Substitutions in a minibinder against a bacterial HicB antitoxin

The target is a bacterial type II toxin-antitoxin system HicB family antitoxin, or possibly one domain of it.

Target sequence: MPEDISISVIAVELPDGTYRADCPDLGLSATGKNQDSALDGLKEAISKYVEGKGRAEIQLNAVKCMKIKIQVG

Starting binder sequence: SELFKRLGLTPEVDVKENEVIIYFPDGRILPIIFEAEENGRKVPVELSEEEMLRKAAIAVGLFWPEIPQTKEPRVLIRMLKLN

Here is the predicted structure of the unmutated complex.
């Protein structure tokens, strides 16, 4: 059976007091009026992405996305 | 610390059990808090010091423009275990 997928999400308060949550592994993000709202929105986006891709494909995409973001930044 | 150099940064870094504190040369301090979650439940963070530093550098690189503009910046990194 496939192993559990573990991904990292990052939440930061923006200068205007809203929050942004980002999942660099999957290239997804969400915003919200507070930390919980931004994270909940991001979790919904992640769930939709995972449902459509399958676990093995997700791991490949996460590695590819991370490599690209590090080189640009 | 090499990941920070790739970002053009040479911060002093203090690593604790669930936190990385970054001290920038210009006097700014950035606490990065680590949490872990499985099926909506809080679980222990199981990251090595190297893994914590790697994730902290990635977060700084992604949010760098916003971090200097925030009054009291802090970053939350949450590990999500998907079942």

Every structure and binding outcome described here is a computational prediction, not a measurement.

1. F63Y and M79E make predicted binding stronger, and both are carried forward. On the binder's second helix, Tyr63 keeps phenylalanine's contacts with target Ile10, Val12, Arg20 and Asp22, while adding hydrogen bonds to Asp22 and the Ile10 backbone. On the binder's fourth strand, Glu79 lies against target Ser8 as methionine did, but also hydrogen-bonds to Ser6 and Ser8. Either substitution may help by satisfying nearby polar groups.

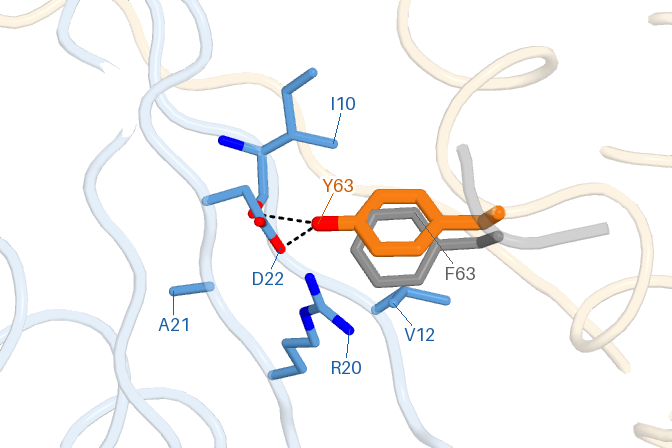
F63Y beside target Ile10, Val12, Arg20 and Asp22, with the old side chain gray, the new one orange and target residues blue. Dashes in these pictures mark polar contacts in a single prediction; the text follows the consensus of the predictions, so the two can differ.

2. With R78V and E79F, predicted binding is weaker than for the best design so far, so neither is kept. Val78 preserves the backbone pairing with target Val9 and removes a positive charge near target Lys43. Phe79 still touches target Ser8 but cannot make glutamate's hydrogen bonds to the serines, a loss that may outweigh any relief from repulsion.

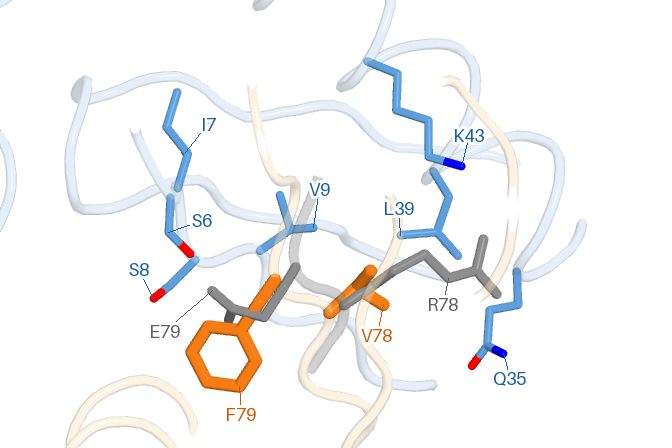
R78V and E79F near target Ser6, Ser8, Val9 and Lys43.

3. T70I with L80V leaves predicted binding about the same, and the best design so far stands. In a binder loop, Ile70 rests against target Leu14 and Pro15, which threonine only grazed. The shorter Val80 keeps its backbone pairing with target Ile7 but loses leucine's contacts with Val9 and Lys43. A gain and a loss may be cancelling.

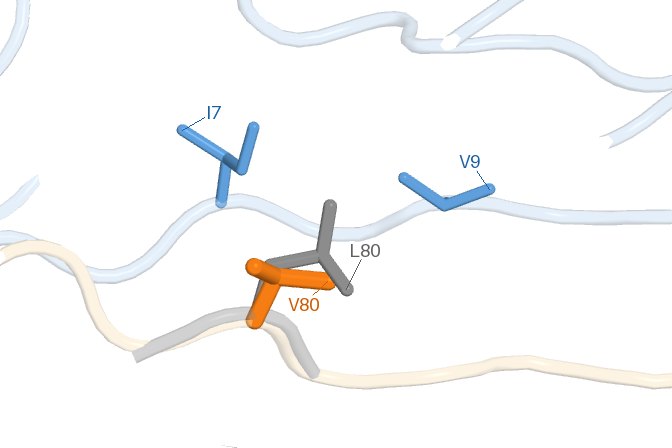
L80V near target Ile7 and Val9, with the old binder laid onto the new pose.

4. The calculation is essentially indifferent to E66K and T70L, and neither is retained. Binder Glu66 only brushed target Pro15, and lysine finds no lasting partner. Leu70 settles against target Leu14 and Pro15, as isoleucine did, but this added nonpolar contact brings no net benefit here.

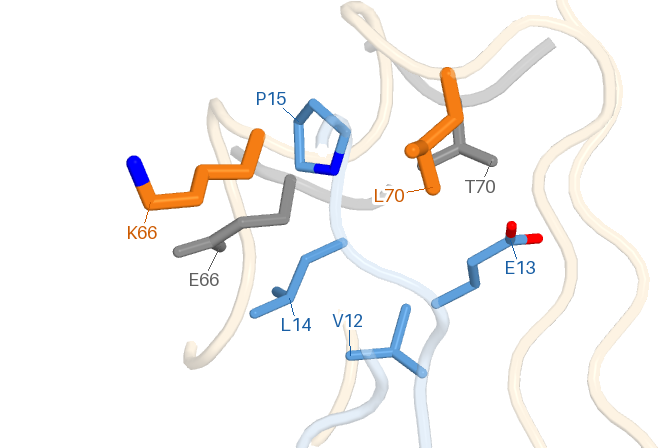
T70L and E66K near target Val12, Glu13, Leu14 and Pro15.

5. R6Y and R78W are disfavored by the calculation and dropped. On the binder's first helix, tyrosine gives up Arg6's faint contact with target Ile70 and Gly73. Trp78 keeps the strand pairing and leans on target Lys43, but binder Tyr63 loses packing with target Asp22, and binder Leu80 with target Val9. The bulky ring may be disturbing its neighbours.

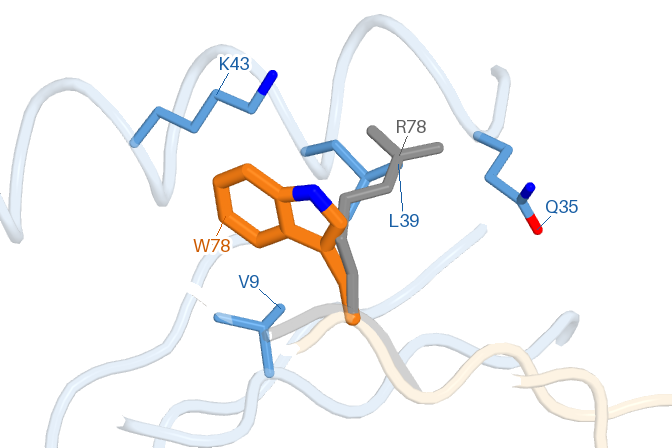
R78W among target Val9, Gln35, Leu39 and Lys43.

6. Predicted binding is much weaker with L3M and I77A, which are discarded. Met3, on the first helix, improves on leucine's marginal contact with target Ile70. However, binder Ile77 lay against target Ile10, and alanine hardly reaches it. The binder shifts position, and its Leu82 loses packing with target Ile5, suggesting that bulk at position 77 helps seat the strand.

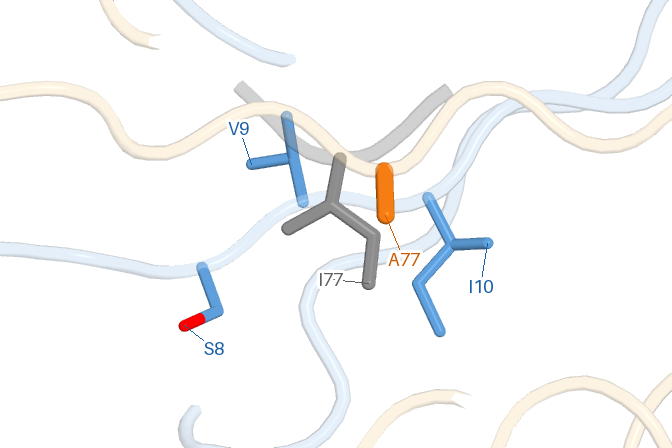
I77A opposite target Ser8, Val9 and Ile10.

7. A59S, Y63H and L80H are strongly disfavored by the calculation and are not kept. The binder can no longer be placed reliably, so its new contacts are unknown. Ala59 and Tyr63 had both touched target Ile10, and Leu80 had met target Val9 and Lys43. Making these positions more polar together plausibly undermines nonpolar packing, though no one substitution can be blamed.

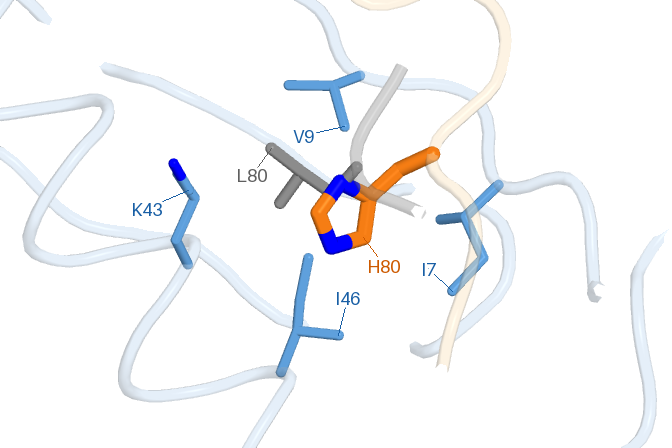
L80H with target Ile7, Val9, Lys43 and Ile46.

8. I77L and L80I give weaker predicted binding, and the best design so far is unchanged. Binder position 77 still meets target Ile10, while position 80 still pairs with target Ile7 and touches Val9 and Lys43. The contacts do not explain the decline, although leucine and isoleucine branch differently and need not fit the same space.

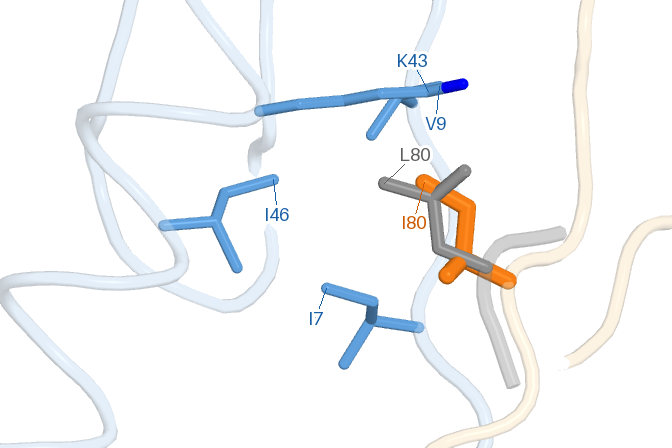
L80I with target Ile7, Val9, Lys43 and Ile46.

9. E79D with L80E makes predicted binding much weaker, and both are set aside. The shorter Asp79 keeps a hydrogen bond to target Ser8 but loses the one to Ser6. Glu80 maintains the backbone pairing, yet gives up leucine's packing with target Val9 and Lys43 without forming a salt bridge to the lysine. An unpaired charge in these largely nonpolar surroundings is probably costly.

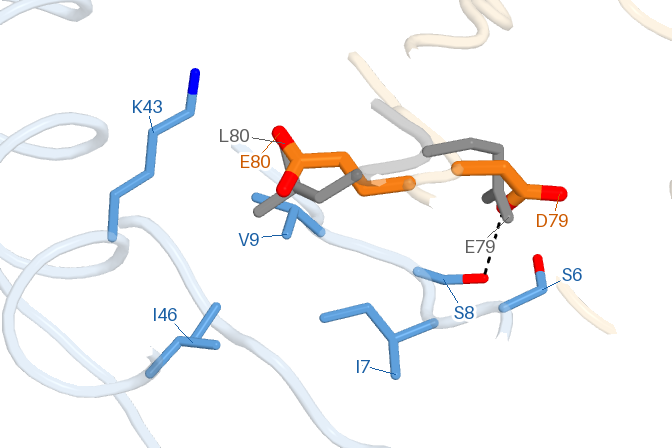
L80E and E79D near target Ser6, Ile7, Ser8, Val9 and Lys43.

10. The calculation strongly disfavors R74N, L76F and R78Q together, so none is adopted. Asn74, in a binder loop, gains a backbone hydrogen bond with target Glu13, which arginine scarcely touched. Phe76 extends leucine's packing from target Gln35 to Ala11 and Leu39. Gln78 lies against target Val9 and hydrogen-bonds to Lys43, replacing a like-charge encounter. These apparent gains leave the outcome unexplained: more contacts need not mean a better design.

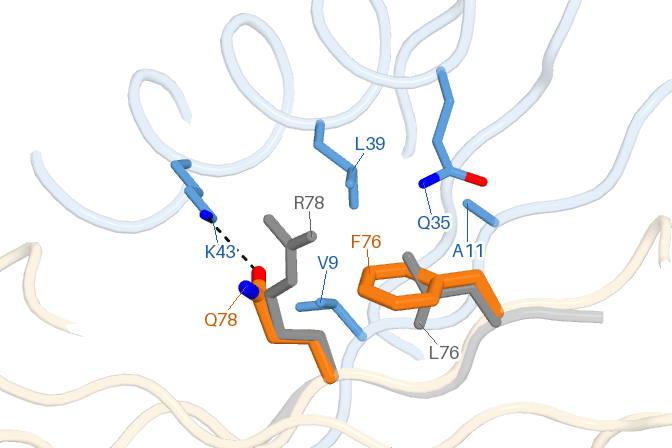
R78Q and L76F near target Val9, Ala11, Gln35, Leu39 and Lys43.

11. E19R, I58Y and T70I are favored by the calculation, and this becomes the best design so far. Position 19, on the binder's second strand, has no lasting target contact before or after. On the second helix, Ile58 touched target Pro24 and Met66, whereas the broader Tyr58 spans Ile10, Pro24 and Lys69. Binder Ile70 again covers target Leu14 and Pro15. Since nonpolar residues at position 70 gave no net gain in earlier combinations, the ring is a plausible contributor, but it is not tested alone.

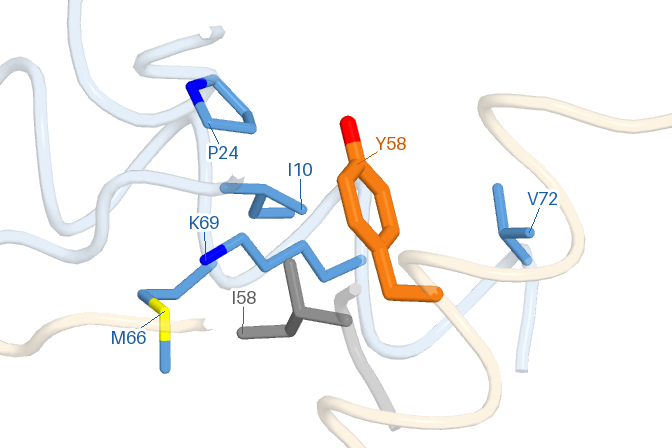
I58Y among target Ile10, Pro24, Met66 and Lys69.

12. With I70T, L76F and E79K, predicted binding is much weaker, and all are rejected. Binder Thr70 trades packing against target Leu14 and Pro15 for a hydrogen bond to the Glu13 backbone. Phe76 has the same partners as leucine. Lys79 touches target Ser6 but loses glutamate's hydrogen bond to Ser8. The losses at positions 70 and 79 could both matter, and phenylalanine at 76 again accompanies a steep decline.

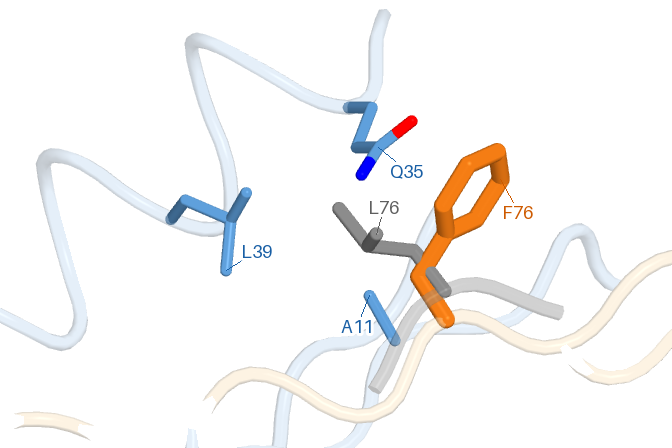
L76F near target Ala11, Gln35 and Leu39.

13. K55H and L82M are strongly disfavored by the calculation and go no further. No dependable binding arrangement emerges. Previously, Lys55 on the second helix hydrogen-bonded to target Ser8, and Leu82 held the end of the fourth strand against target Ile5 and Ile7. Histidine's shorter reach or methionine's flexibility could be responsible.

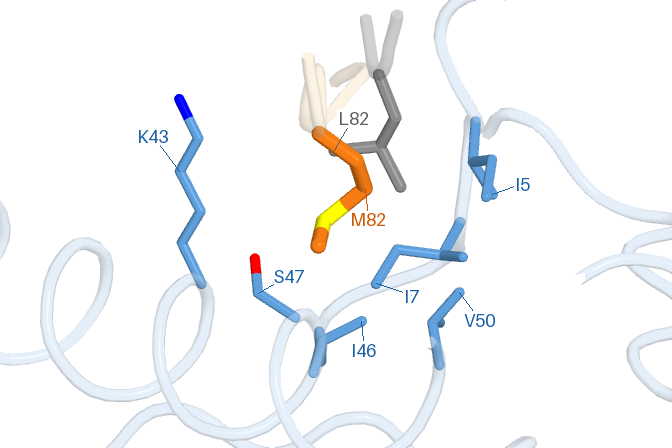
L82M near target Ile5, Ile7, Ile46 and Val50.

14. A59M with K81F also makes predicted binding much weaker, so the best design so far remains. The modelled placement is too uncertain to yield contacts. Binder Ala59 sat directly against target Ile10, where methionine may not have room. Binder Lys81 only skimmed target Ile5 and Ser6, and the effect of a ring there cannot be separated out.

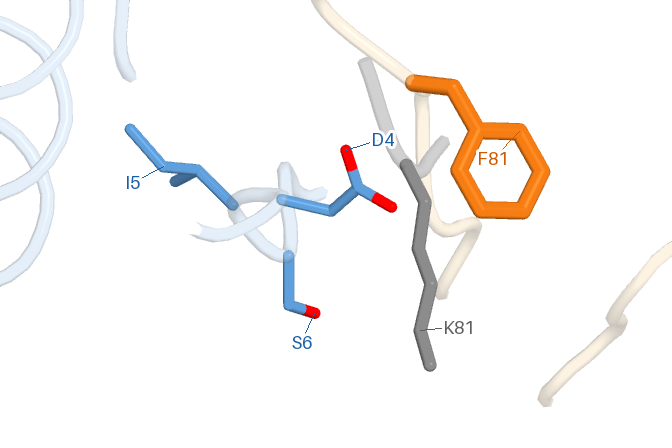
K81F near target Asp4, Ile5 and Ser6.

15. Predicted binding hardly changes with K55R and Y58F, which are not carried forward. Arg55 loses lysine's hydrogen bond to target Ser8, while binder Glu79 regains one to target Ser6. Phe58 keeps tyrosine's contacts with target Ile10, Pro24 and Lys69 and adds Ile70. This suggests that the ring at position 58 matters more than its hydroxyl.

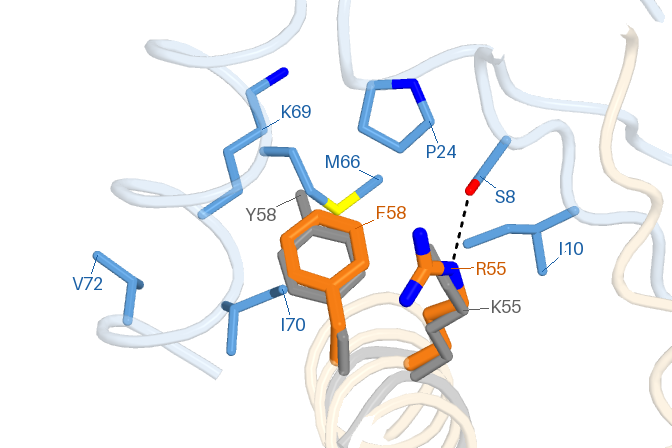
Y58F and K55R near target Ser8, Ile10, Pro24, Lys69 and Ile70.

16. The calculation strongly disfavors A59L and E79S, and both are dropped. Leu59 still touches target Ile10, but the binder moves: its Leu76 pairs with target Val9 instead of Ala11, and its Ser79 meets target Asp4, away from glutamate's partner Ser8. The salt bridge between binder Glu37 and target Lys43 also breaks. Crowding at position 59 or a lost hydrogen bond at 79 may let the strand slip out of register.

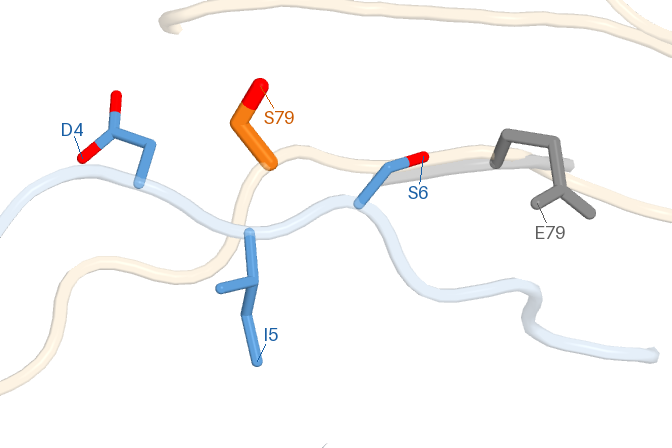
E79S near target Asp4, Ile5 and Ser6, with the old binder laid onto the new pose.

17. R54I and L82I leave predicted binding about level, and neither is kept. On the second helix, Ile54 reaches target Ile70, whereas arginine had no consistent partner. Ile82 preserves leucine's backbone pairing and its packing with target Ile5 and Ile7, so either branched nonpolar side chain seems acceptable there.

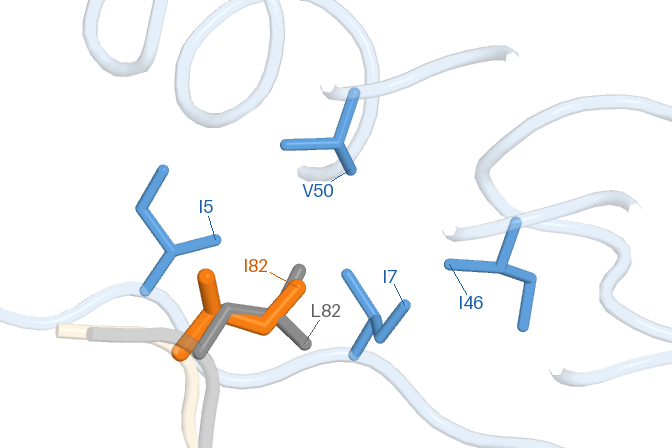
L82I near target Ile5, Ile7, Ile46 and Val50.

18. Predicted binding is much weaker with L76F and L82N, which are discarded. Phe76 keeps leucine's contacts with target Ala11 and Gln35. The polar Asn82 retains the backbone hydrogen bond to target Ile5 but loses side-chain packing with Ile5 and Ile7. That loss is a likely cost, although every design containing Phe76 has also fared badly.

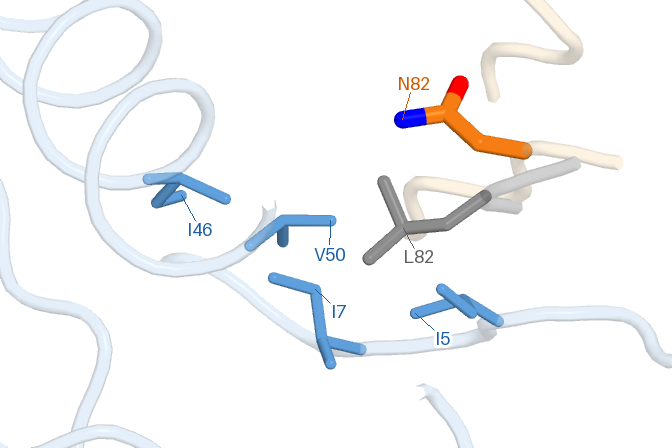
L82N near target Ile5, Ile7, Ile46 and Val50.

19. Y63N and R78Q make predicted binding stronger, and both are kept. Asn63 gives up tyrosine's contacts with target Ile10 and Asp22, but still touches Val12 and now hydrogen-bonds to Arg20. Gln78 keeps the strand pairing, rests against target Val9 and replaces arginine's likely repulsion of Lys43 with a hydrogen bond. Either could drive the gain. Gln78 made the same contacts in design 10, which suggests that the accompanying substitutions caused that decline.

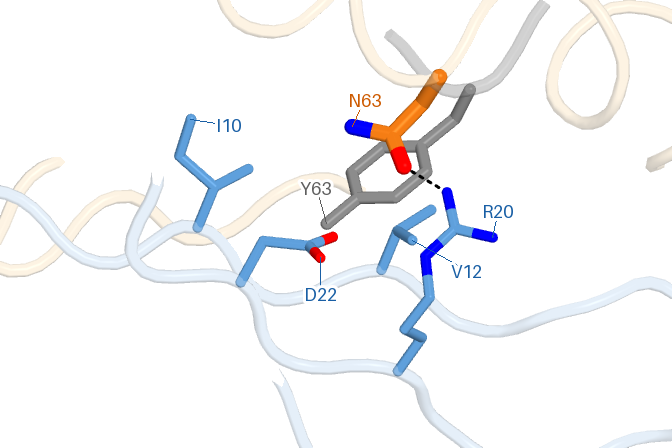
Y63N near target Ile10, Val12, Arg20 and Asp22.

Design 19 is the best overall, with a confidently modelled interface and much stronger predicted binding than the starting design. It differs from the start by E19R, I58Y, F63N, T70I, R78Q and M79E.

Final binder sequence: SELFKRLGLTPEVDVKENRVIIYFPDGRILPIIFEAEENGRKVPVELSEEEMLRKAAYAVGLNWPEIPQIKEPRVLIQELKLN

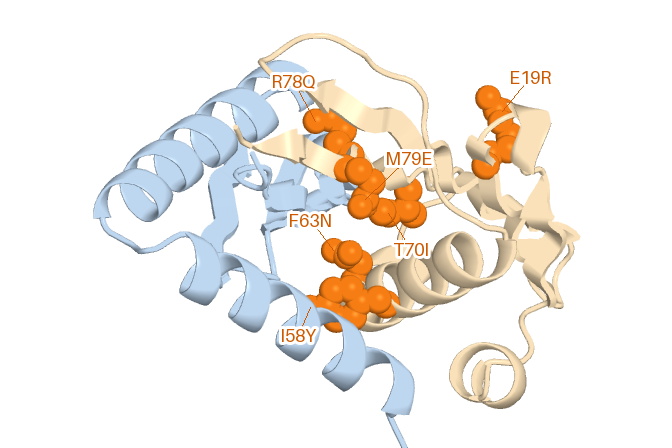
The whole final complex, with the target pale blue, the binder pale orange and side chains that differ from the start as orange spheres.

The predictions favor a binder whose fourth strand pairs, through positions 76, 78, 80 and 82, with the backbone of target Ala11, Val9, Ile7 and Ile5. Along it, they favor leucine at 76, isoleucine at 77 and branched nonpolar side chains at 80 and 82, with leucine a dependable choice for both. Polar residues suit specific partners: Glu79 for target Ser8, and Gln78 and nearby Glu37 for target Lys43.

On the binder's second helix, the favored pattern is an aromatic ring at 58 over target Ile10 and Pro24, a small alanine at 59, and a hydrogen-bonding residue at 63, such as asparagine facing target Arg20. Isoleucine at loop position 70 covers target Leu14 and Pro15, though its own benefit is uncertain.

The predictions argue against enlarging position 59, shrinking 77, placing phenylalanine at 76, putting polar or charged residues at 80 or 82, and replacing Glu79. Because substitutions were always made in combination, each of these preferences is an inference.